# Mutating an antibody Fv against a DUF4031 domain-containing protein

The target is a DUF4031 domain-containing protein: MTVYIDPPAWPGHGRMWSHLVSDASFDELHAFAARLGVPRRAFERDHYDIPEHRYADAVRAGAVEVGSREVVRLLRAAGLRRRKGRAQRRSS

The starting Fv, numbered sequentially along each chain: VH: QVQLVQSGAEVKKPGASVKVSCKAFGYTFTDYYIHWVRQAPGQGLEWVGWIYPEAGYTNYAQKFQGRVTMTRDTSISTAYMELSRLRSDDTAVYYCARASADDFWTTALLYWGQGTMVTVSS VL: DIQMTQSPSSVSASVGDRVTIACRASQSIDELLNWYQQRPGKAPQLLIYANTKLQSGVPSRFSGSGSGTDFTLTINSLQPEDFATYYCQQDFSYPYTFGGGTKLEIK

Predicted structure:
Amino acid sequence: MTVYIDPPAWPGHGRMWSHLVSDASFDELHAFAARLGVPRRAFERDHYDIPEHRYADAVRAGAVEVGSREVVRLLRAAGLRRRKGRAQRRSS
Amino acid sequence: QVQLVQSGAEVKKPGASVKVSCKAFGYTFTDYYIHWVRQAPGQGLEWVGWIYPEAGYTNYAQKFQGRVTMTRDTSISTAYMELSRLRSDDTAVYYCARASADDFWTTALLYWGQGTMVTVSS
Amino acid sequence: DIQMTQSPSSVSASVGDRVTIACRASQSIDELLNWYQQRPGKAPQLLIYANTKLQSGVPSRFSGSGSGTDFTLTINSLQPEDFATYYCQQDFSYPYTFGGGTKLEIK
Repeated sequence: MTVYIDPPAWPGHGRMWSHLVSDASFDELHAFAARLGVPRRAFERDHYDIPEHRYADAVRAGAVEVGSREVVRLLRAAGLRRRKGRAQRRSS
Repeated sequence: QVQLVQSGAEVKKPGASVKVSCKAFGYTFTDYYIHWVRQAPGQGLEWVGWIYPEAGYTNYAQKFQGRVTMTRDTSISTAYMELSRLRSDDTAVYYCARASADDFWTTALLYWGQGTMVTVSS
Repeated sequence: DIQMTQSPSSVSASVGDRVTIACRASQSIDELLNWYQQRPGKAPQLLIYANTKLQSGVPSRFSGSGSGTDFTLTINSLQPEDFATYYCQQDFSYPYTFGGGTKLEIK
């Protein structure tokens, strides 16, 4: 069970963002984010949005650095991928 | 209508412990971090740490690590901060506070308790 | 830890004056700076968050500016109710730290 983060390269709200994901479950992801002080409202379908200034904190807490294409692969492999405008897929 | 109500003033001797309570009203207690901030008489504000009530996770400023314990009771929507091995320079007003719902990437403290005066005197 | 330095430590001004209060961070904190007002015997009240965003219900005579390490709170047309102490605070990294405060006294 591992939590992963991509580089803070995604612009929004006047700052840069990373995606924090789990290869195992949303429950693992929620627990990891809560320990960082990241509120649940930062959760967006299948990931947390992590602002650039919190990136180093996430890595220190054990998030594994990966590229953004790898984030999508990890979510798909875990059956956790949720796209915009689509119904939530059940995990098996 | 969000409101944080704290326990009353305390007088303690050096070496004792104090436990301050902060009861939350008007929102889902488990959804938001509770921060603790203190202010010595005539001095500025100092962040002590936070607790996340849903899971009980905490984060303490290094200065307080080993002396502070933050807990909660979700059944009564109440957070607690306990400070041990009290010294005279722990004399302060202790506030609990909660951030706004509107901006999740900032920890601007919008809702504050009324404060609890803790006096440590020999 | 990020040190927050406020200046001046106190200022006296008259009703109707323009007052500026400076806050300097020991390293860049982007725009992650908040301003609080504290009246005697009361809890702090949030005025401005994210450097420039005015909290709901706060009069428009309050404004924040700056970036990086140097920040300013400006009060235009000072009112009697603005007599208070003002604190800046960074929420860039733990521990969140406050400036030492600026006491505003009205003549």

Every structure and binding outcome here comes from a computed prediction, with nothing measured.

## Heavy-chain Tyr57 to Leu

Mutating heavy-chain Tyr57 to Leu weakens predicted binding. In CDR-H2, the tyrosine lies against the target's helical Ala31, Ala34 and Arg35 and hydrogen-bonds to Arg35. Leucine still reaches target Ala34 and Arg35 but gives up Ala31 and the hydrogen bond. The ring's reach and polar tip probably matter, although contacts also shift elsewhere. The starting design remains the running best.

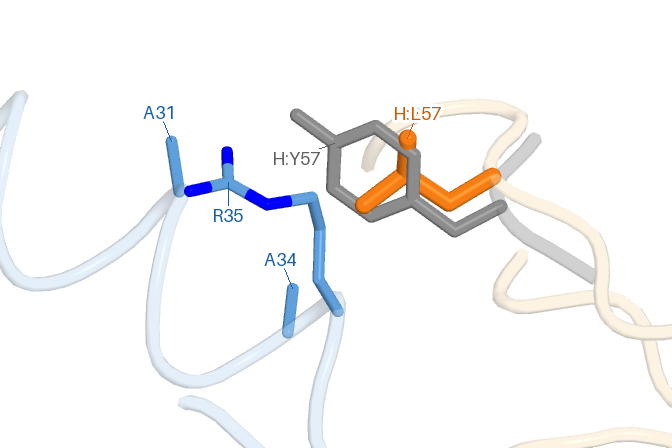
Heavy-chain Tyr57 to Leu, with the old side chain in gray, the new one in orange and target Ala31, Ala34 and Arg35 in blue. Here and below, any dashes link polar atoms that lie close in one sampled model; some don't hold up in repeat predictions, and the text doesn't count them.

## Heavy-chain Trp50 to Asn

With heavy-chain Trp50 changed to Asn, the candidate is far less likely to bind, by the model. This CDR-H2 tryptophan covers target Gly37, and the mutant cannot be placed reliably on the target. Glycine leaves the backbone exposed, a surface that a broad indole plausibly covers much better than a small amide. Trp stays.

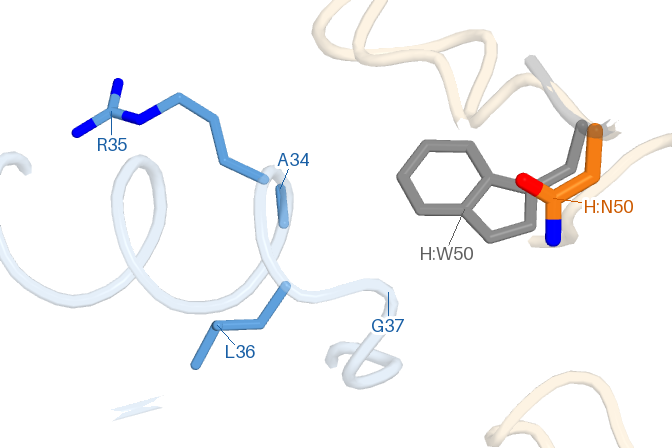
Heavy-chain Trp50 to Asn, overlaid on the earlier design's pose beside target Ala34, Arg35, Leu36 and Gly37.

## Light-chain Glu31 to Asp

Light-chain Glu31 to Asp increases predicted affinity. The CDR-L1 glutamate has no lasting partner, whereas aspartate forms a salt bridge with target Arg15. Both carry the same charge, so the gain likely comes from geometry, with the shorter, less flexible side chain holding its carboxylate where the arginine can meet it. This candidate becomes the running best.

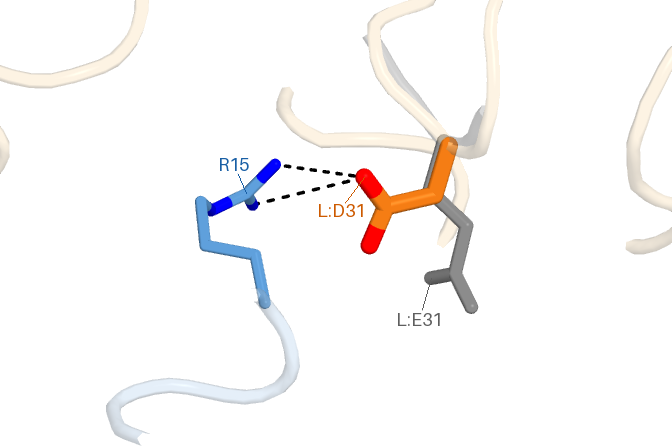
Light-chain Glu31 to Asp, shown with target Arg15.

## Heavy-chain Tyr33 to Phe; light-chain Leu32 to Tyr and Tyr94 to Phe

Combining heavy-chain Tyr33 to Phe with light-chain Leu32 to Tyr and Tyr94 to Phe makes predicted binding much weaker. In the running best, heavy-chain Tyr33 in CDR-H1 hydrogen-bonds to the backbone of target Ala34 and Val38, while light-chain Leu32 and Tyr94 rest against target His53 and Arg54, respectively. Phenylalanine lacks the hydroxyl for those bonds, but with three mutations and no trustworthy complex, the cause is uncertain. None is kept.

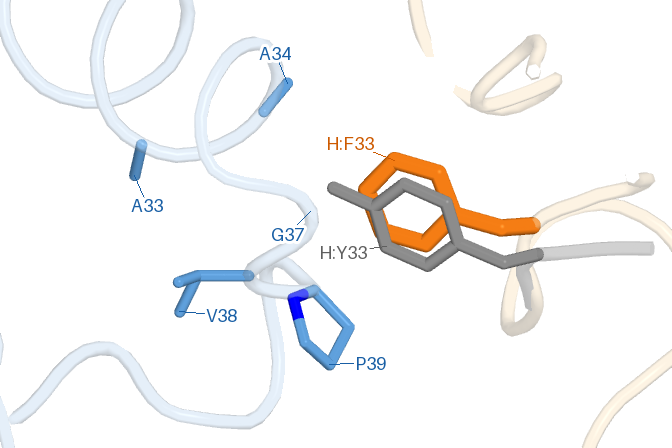
Heavy-chain Tyr33 to Phe among target Ala33, Ala34, Gly37, Val38 and Pro39.

## Heavy-chain Tyr32 to Lys

Predicted affinity is about the same after mutating heavy-chain Tyr32 to Lys. The CDR-H1 tyrosine only grazes target Arg41, and lysine makes no consistent contact. Elsewhere, heavy-chain Asp102 gains a backbone hydrogen bond to target Arg41, and heavy-chain Trp50 loses touch with target Leu36. The position looks peripheral, and the running best keeps Tyr.

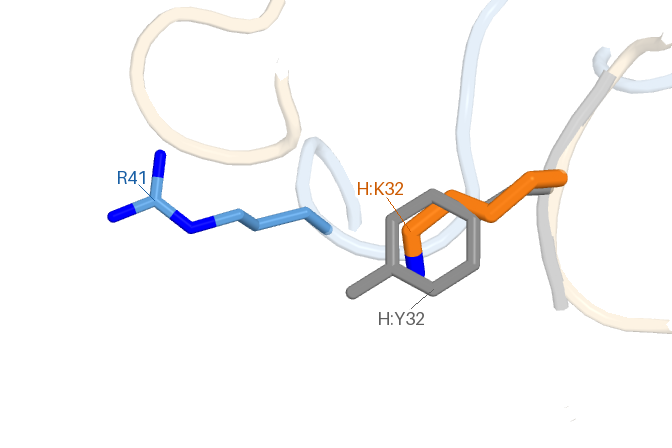
Heavy-chain Tyr32 to Lys near target Arg41.

## Heavy-chain Tyr33 to Trp; light-chain Ala50 to Tyr and Tyr94 to Asp

A candidate carrying heavy-chain Tyr33 to Trp plus light-chain Ala50 to Tyr and Tyr94 to Asp is predicted to bind far worse. No dependable binding mode emerges. Tryptophan may be too bulky for the tyrosine's site by target Gly37 and Val38, and aspartate removes the ring that meets target Arg54. Light-chain Ala50, in CDR-L2, has no regular contact to lose. The effects cannot be separated, and all three mutations are dropped.

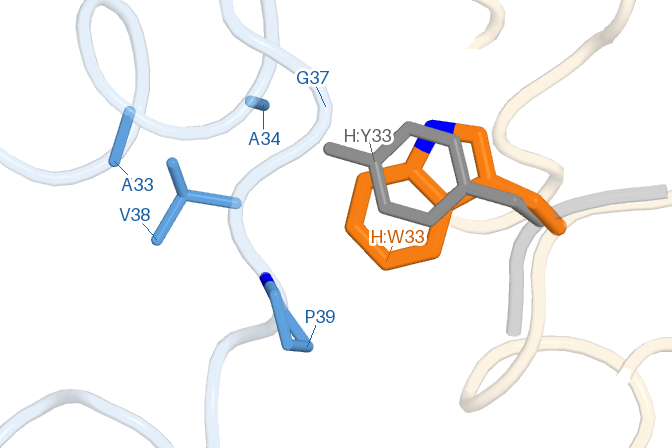
Heavy-chain Tyr33 to Trp, with target Ala33, Ala34, Gly37, Val38 and Pro39.

## Heavy-chain Asp103 to Tyr and Phe104 to Tyr

Together, heavy-chain Asp103 to Tyr and Phe104 to Tyr strengthen predicted binding. At CDR-H3 position 103, an aspartate with no stable contact gives way to a tyrosine that just brushes target Arg41. The new heavy-chain Tyr104 keeps the phenylalanine's packing against target Trp17, Arg41 and Ala42, though not Pro39. These contacts do not readily explain the gain. Both mutations enter the running best.

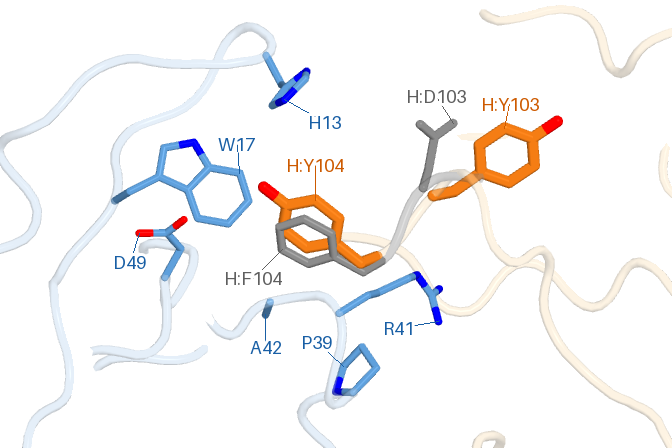
Heavy-chain Asp103 to Tyr and Phe104 to Tyr, with target His13, Trp17, Pro39, Arg41, Ala42 and Asp49.

## Light-chain Asp31 to Glu, Leu32 to Tyr and Phe92 to Tyr

Light-chain Asp31 to Glu, Leu32 to Tyr and Phe92 to Tyr jointly decrease predicted affinity. The new Tyr32 adds hydrogen bonds to target Arg15 and His53, and either ring at CDR-L3 position 92 sits against that histidine. However, glutamate forfeits the salt bridge to target Arg15, and heavy-chain Trp105 slips away from target His13. The added hydrogen bonds apparently do not offset these losses, so the running best stands.

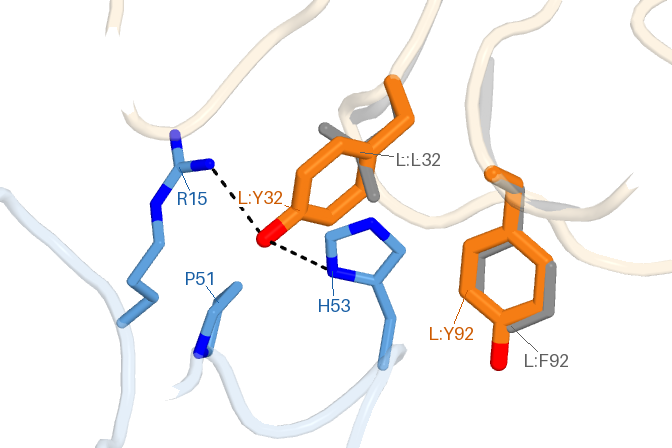
Light-chain Leu32 to Tyr and Phe92 to Tyr around target Arg15, Pro51 and His53.

## Heavy-chain Trp50 to His; light-chain Phe92 to Glu

Pairing heavy-chain Trp50 to His with light-chain Phe92 to Glu leaves the Fv much less likely to bind, by the model. The original rings cover target Gly37 and His53, respectively, and the candidate has no convincing docked arrangement. Losing nonpolar surface on both chains is a reasonable explanation, though neither mutation can be singled out. Both are discarded.

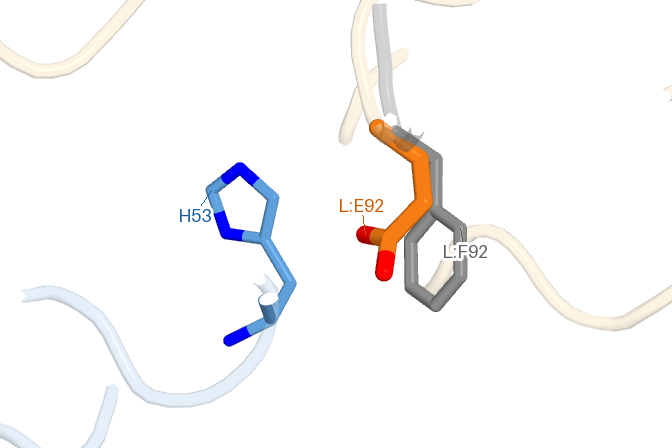
Light-chain Phe92 to Glu, superimposed on the earlier design's pose next to target His53.

## Heavy-chain Ala101 to Leu; light-chain Asn51 to Ala and Asp91 to Ser

With heavy-chain Ala101 to Leu and light-chain Asn51 to Ala and Asp91 to Ser, the Fv is predicted to bind better. In CDR-H3, the alanine's backbone hydrogen bond to target Arg41 is replaced by leucine packing against target Pro39 and Arg41. In CDR-L3, the aspartate only skims target His53, while serine makes a backbone hydrogen bond to target Arg54. Light-chain position 51 has no regular contact either way.

Heavy-chain Trp50, Tyr104 and Trp105 also pick up target Arg35, Pro39 and Pro51, respectively. That suggests a snugger overall fit, with no single mutation clearly responsible. All three carry forward.

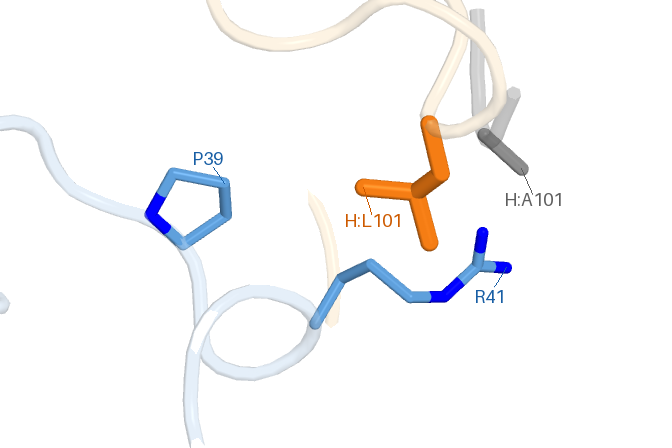
Heavy-chain Ala101 to Leu beside target Pro39 and Arg41.

## Heavy-chain Tyr33 to Phe; light-chain Ser91 to Thr and Tyr94 to Ile

Heavy-chain Tyr33 to Phe, alongside light-chain Ser91 to Thr and Tyr94 to Ile, sharply decreases predicted affinity. Phenylalanine preserves the packing but loses the hydrogen bonds to the backbone of target Ala34 and Val38. Isoleucine loses both the bond to the target's Leu36 backbone and the packing against its Arg54, while threonine keeps serine's backbone bond. The two tyrosines are the likelier causes, since their hydroxyls can satisfy exposed backbone groups. The running best is unchanged.

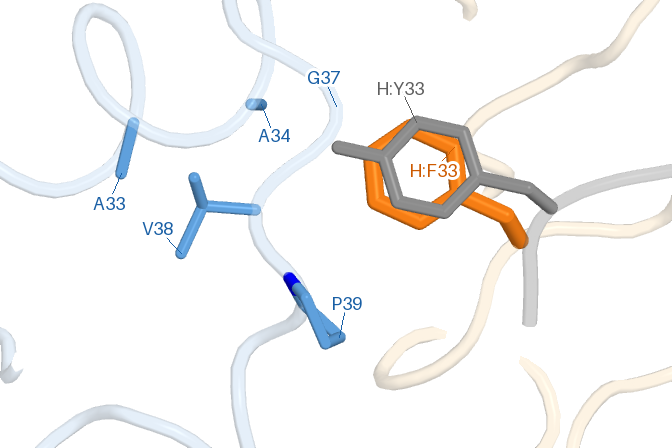
Heavy-chain Tyr33 to Phe, drawn with target Ala33, Ala34, Gly37, Val38 and Pro39.

## Light-chain Leu32 to Asn and Phe92 to Gln

After light-chain Leu32 to Asn and Phe92 to Gln, predicted binding is far weaker. Both original side chains press against target His53. Asparagine still touches it and adds a hydrogen bond to target Arg15, but glutamine retains only the backbone bond to target Arg54. The histidine seems to favor hydrophobic or aromatic neighbors over a pair of amides. Neither mutation is retained.

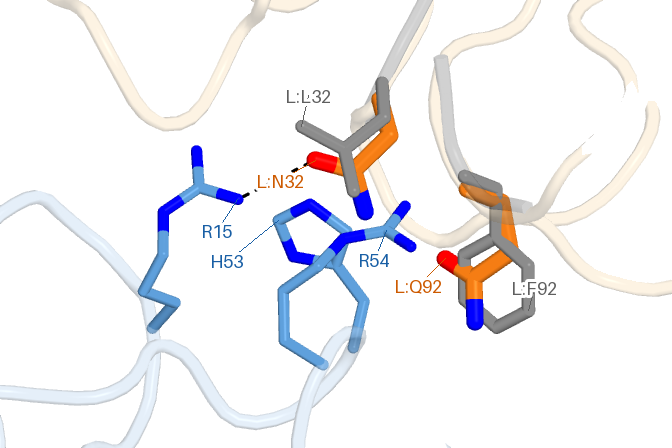
Light-chain Leu32 to Asn and Phe92 to Gln, with target Arg15, His53 and Arg54.

## Heavy-chain Trp105 to Met; light-chain Phe92 to Tyr

Changing heavy-chain Trp105 to Met and light-chain Phe92 to Tyr brings a large decrease in predicted affinity. The CDR-H3 tryptophan spans target His13, Arg15, Trp17 and Pro51, and methionine holds on to none of them. Light-chain Tyr92 still meets target His53, but hydrogen bonds from light-chain positions 92, 94 and 96 disappear. Losing the wide, rigid indole is a plausible main cause, though the tyrosine may contribute. The candidate is set aside.

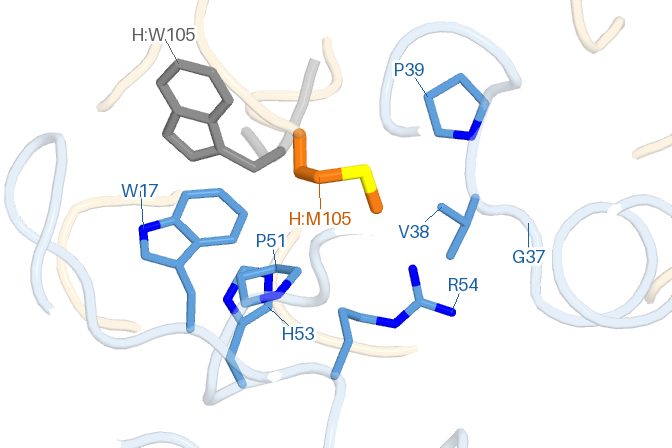
Heavy-chain Trp105 to Met amid target residues including Trp17, Pro39, Pro51 and His53.

## Heavy-chain Tyr33 to Ser, Trp50 to Glu and Trp105 to Tyr

The combination of heavy-chain Tyr33 to Ser, Trp50 to Glu and Trp105 to Tyr is predicted to bind much worse, and its position on the target is unresolved. The first two mutations strip rings from around target Gly37, and the third shrinks the ring facing target Trp17. Too little packing surface probably remains, so the running best keeps all three original residues.

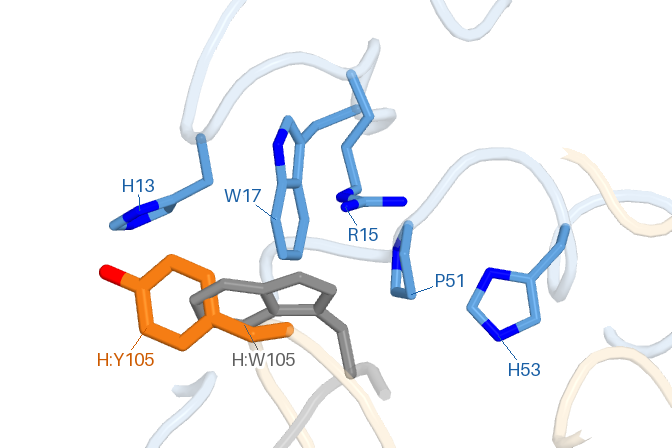
Heavy-chain Trp105 to Tyr, laid over the earlier design's pose with target His13, Arg15, Trp17, Pro51 and His53.

## Heavy-chain Tyr103 to Asp

Reverting heavy-chain Tyr103 to Asp leaves predicted binding essentially unchanged. Neither residue engages the target consistently in this background, although heavy-chain Leu101 loses contact with target Pro39. This suggests that the earlier paired gain owes more to heavy-chain Tyr104. The running best retains Tyr103.

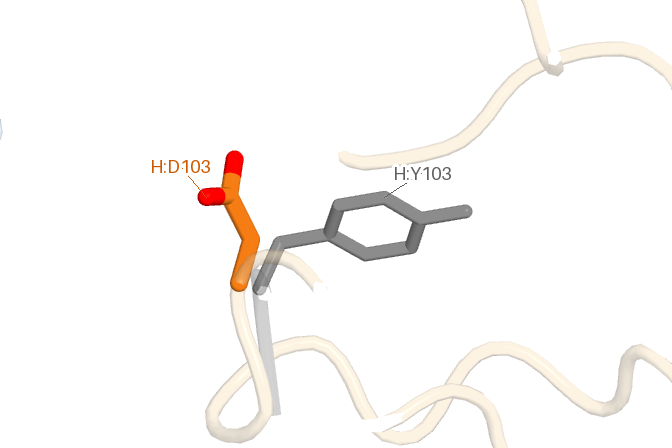
Heavy-chain Tyr103 to Asp, with no target residue near enough to draw.

## Heavy-chain Tyr33 to Val and Trp105 to Val; light-chain Phe92 to Tyr

Heavy-chain Tyr33 to Val and Trp105 to Val, with light-chain Phe92 to Tyr, make binding far less likely, by the model. There is no reliable complex to inspect. Short, branched valines presumably can neither replace the hydrogen bonds to target Ala34 and Val38 nor span the patch around target Trp17. The light-chain mutation's share is unknown, and none of the three is adopted.

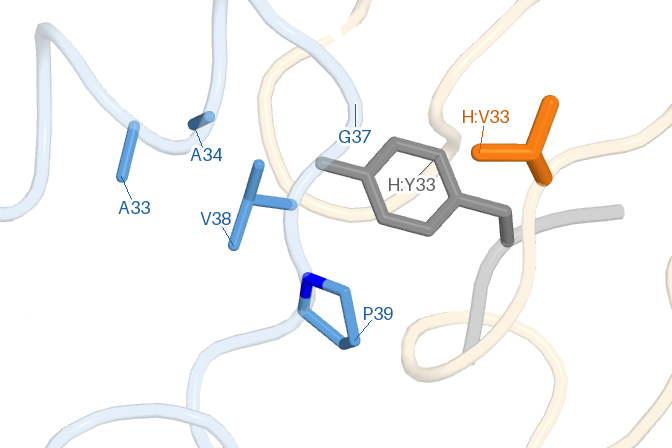
Heavy-chain Tyr33 to Val near target Ala33, Ala34, Gly37, Val38 and Pro39.

## Heavy-chain Tyr104 to Glu

On its own, heavy-chain Tyr104 to Glu greatly weakens predicted binding. Tyrosine nestles among target Trp17, Pro39, Arg41 and Ala42, whereas glutamate finds no lasting contact despite the nearby arginine. Heavy-chain Tyr33 and Leu101 also lose packing. Since Phe and Tyr both fit here, the site appears to need an aromatic ring more than a complementary charge. Tyr stays.

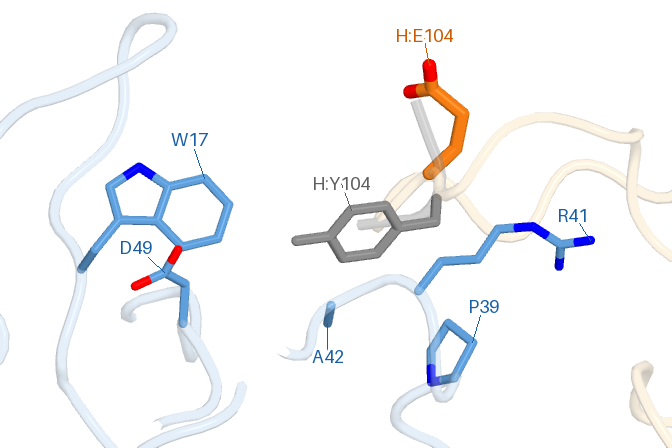
Heavy-chain Tyr104 to Glu, with target Trp17, Pro39, Arg41, Ala42 and Asp49.

## The resulting design and the target's preferences

The best candidate overall carries heavy-chain Ala101 to Leu, Asp103 to Tyr and Phe104 to Tyr, plus light-chain Glu31 to Asp, Asn51 to Ala and Asp91 to Ser. It is predicted to bind far better than the starting design, with a confidently modelled interface.

Its sequence: VH: QVQLVQSGAEVKKPGASVKVSCKAFGYTFTDYYIHWVRQAPGQGLEWVGWIYPEAGYTNYAQKFQGRVTMTRDTSISTAYMELSRLRSDDTAVYYCARASLDYYWTTALLYWGQGTMVTVSS VL: DIQMTQSPSSVSASVGDRVTIACRASQSIDDLLNWYQQRPGKAPQLLIYAATKLQSGVPSRFSGSGSGTDFTLTINSLQPEDFATYYCQQSFSYPYTFGGGTKLEIK

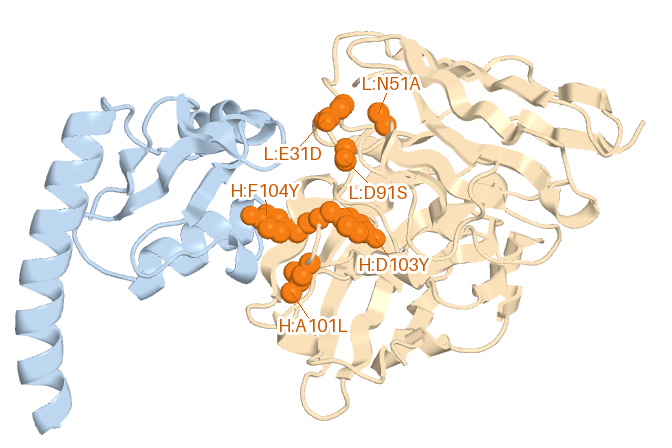
The whole final complex, with the target in pale blue, the binder in pale orange and side chains that differ from the start as orange spheres.

On the heavy chain, the predictions favor large aromatics. Single mutations support Trp50 over target Gly37, Tyr57 along the helix bearing target Arg35, and a ring at position 104 between target Trp17 and Arg41. Heavy-chain Tyr33, bonding to the target backbone, and Trp105, spanning target His13, Arg15, Trp17 and Pro51, also look central, though they are only mutated in combinations. Heavy-chain Leu101 and Asp102 meet target Arg41 with packing and a salt bridge, respectively.

On the light chain, the predictions favor the short acid Asp31 opposite target Arg15, and nonpolar Leu32 and Phe92 around target His53. Light-chain Ser91, Tyr94 and Tyr96 complete the contacts around target Arg54.

The changes to avoid, by the model, are shrinking the contacting aromatics, removing tyrosine hydroxyls that bond to the target backbone, and trading packed side chains for polar or acidic ones, even beside an arginine. Heavy-chain positions 32 and 103 tolerate the substitutions tried and appear to offer the most freedom.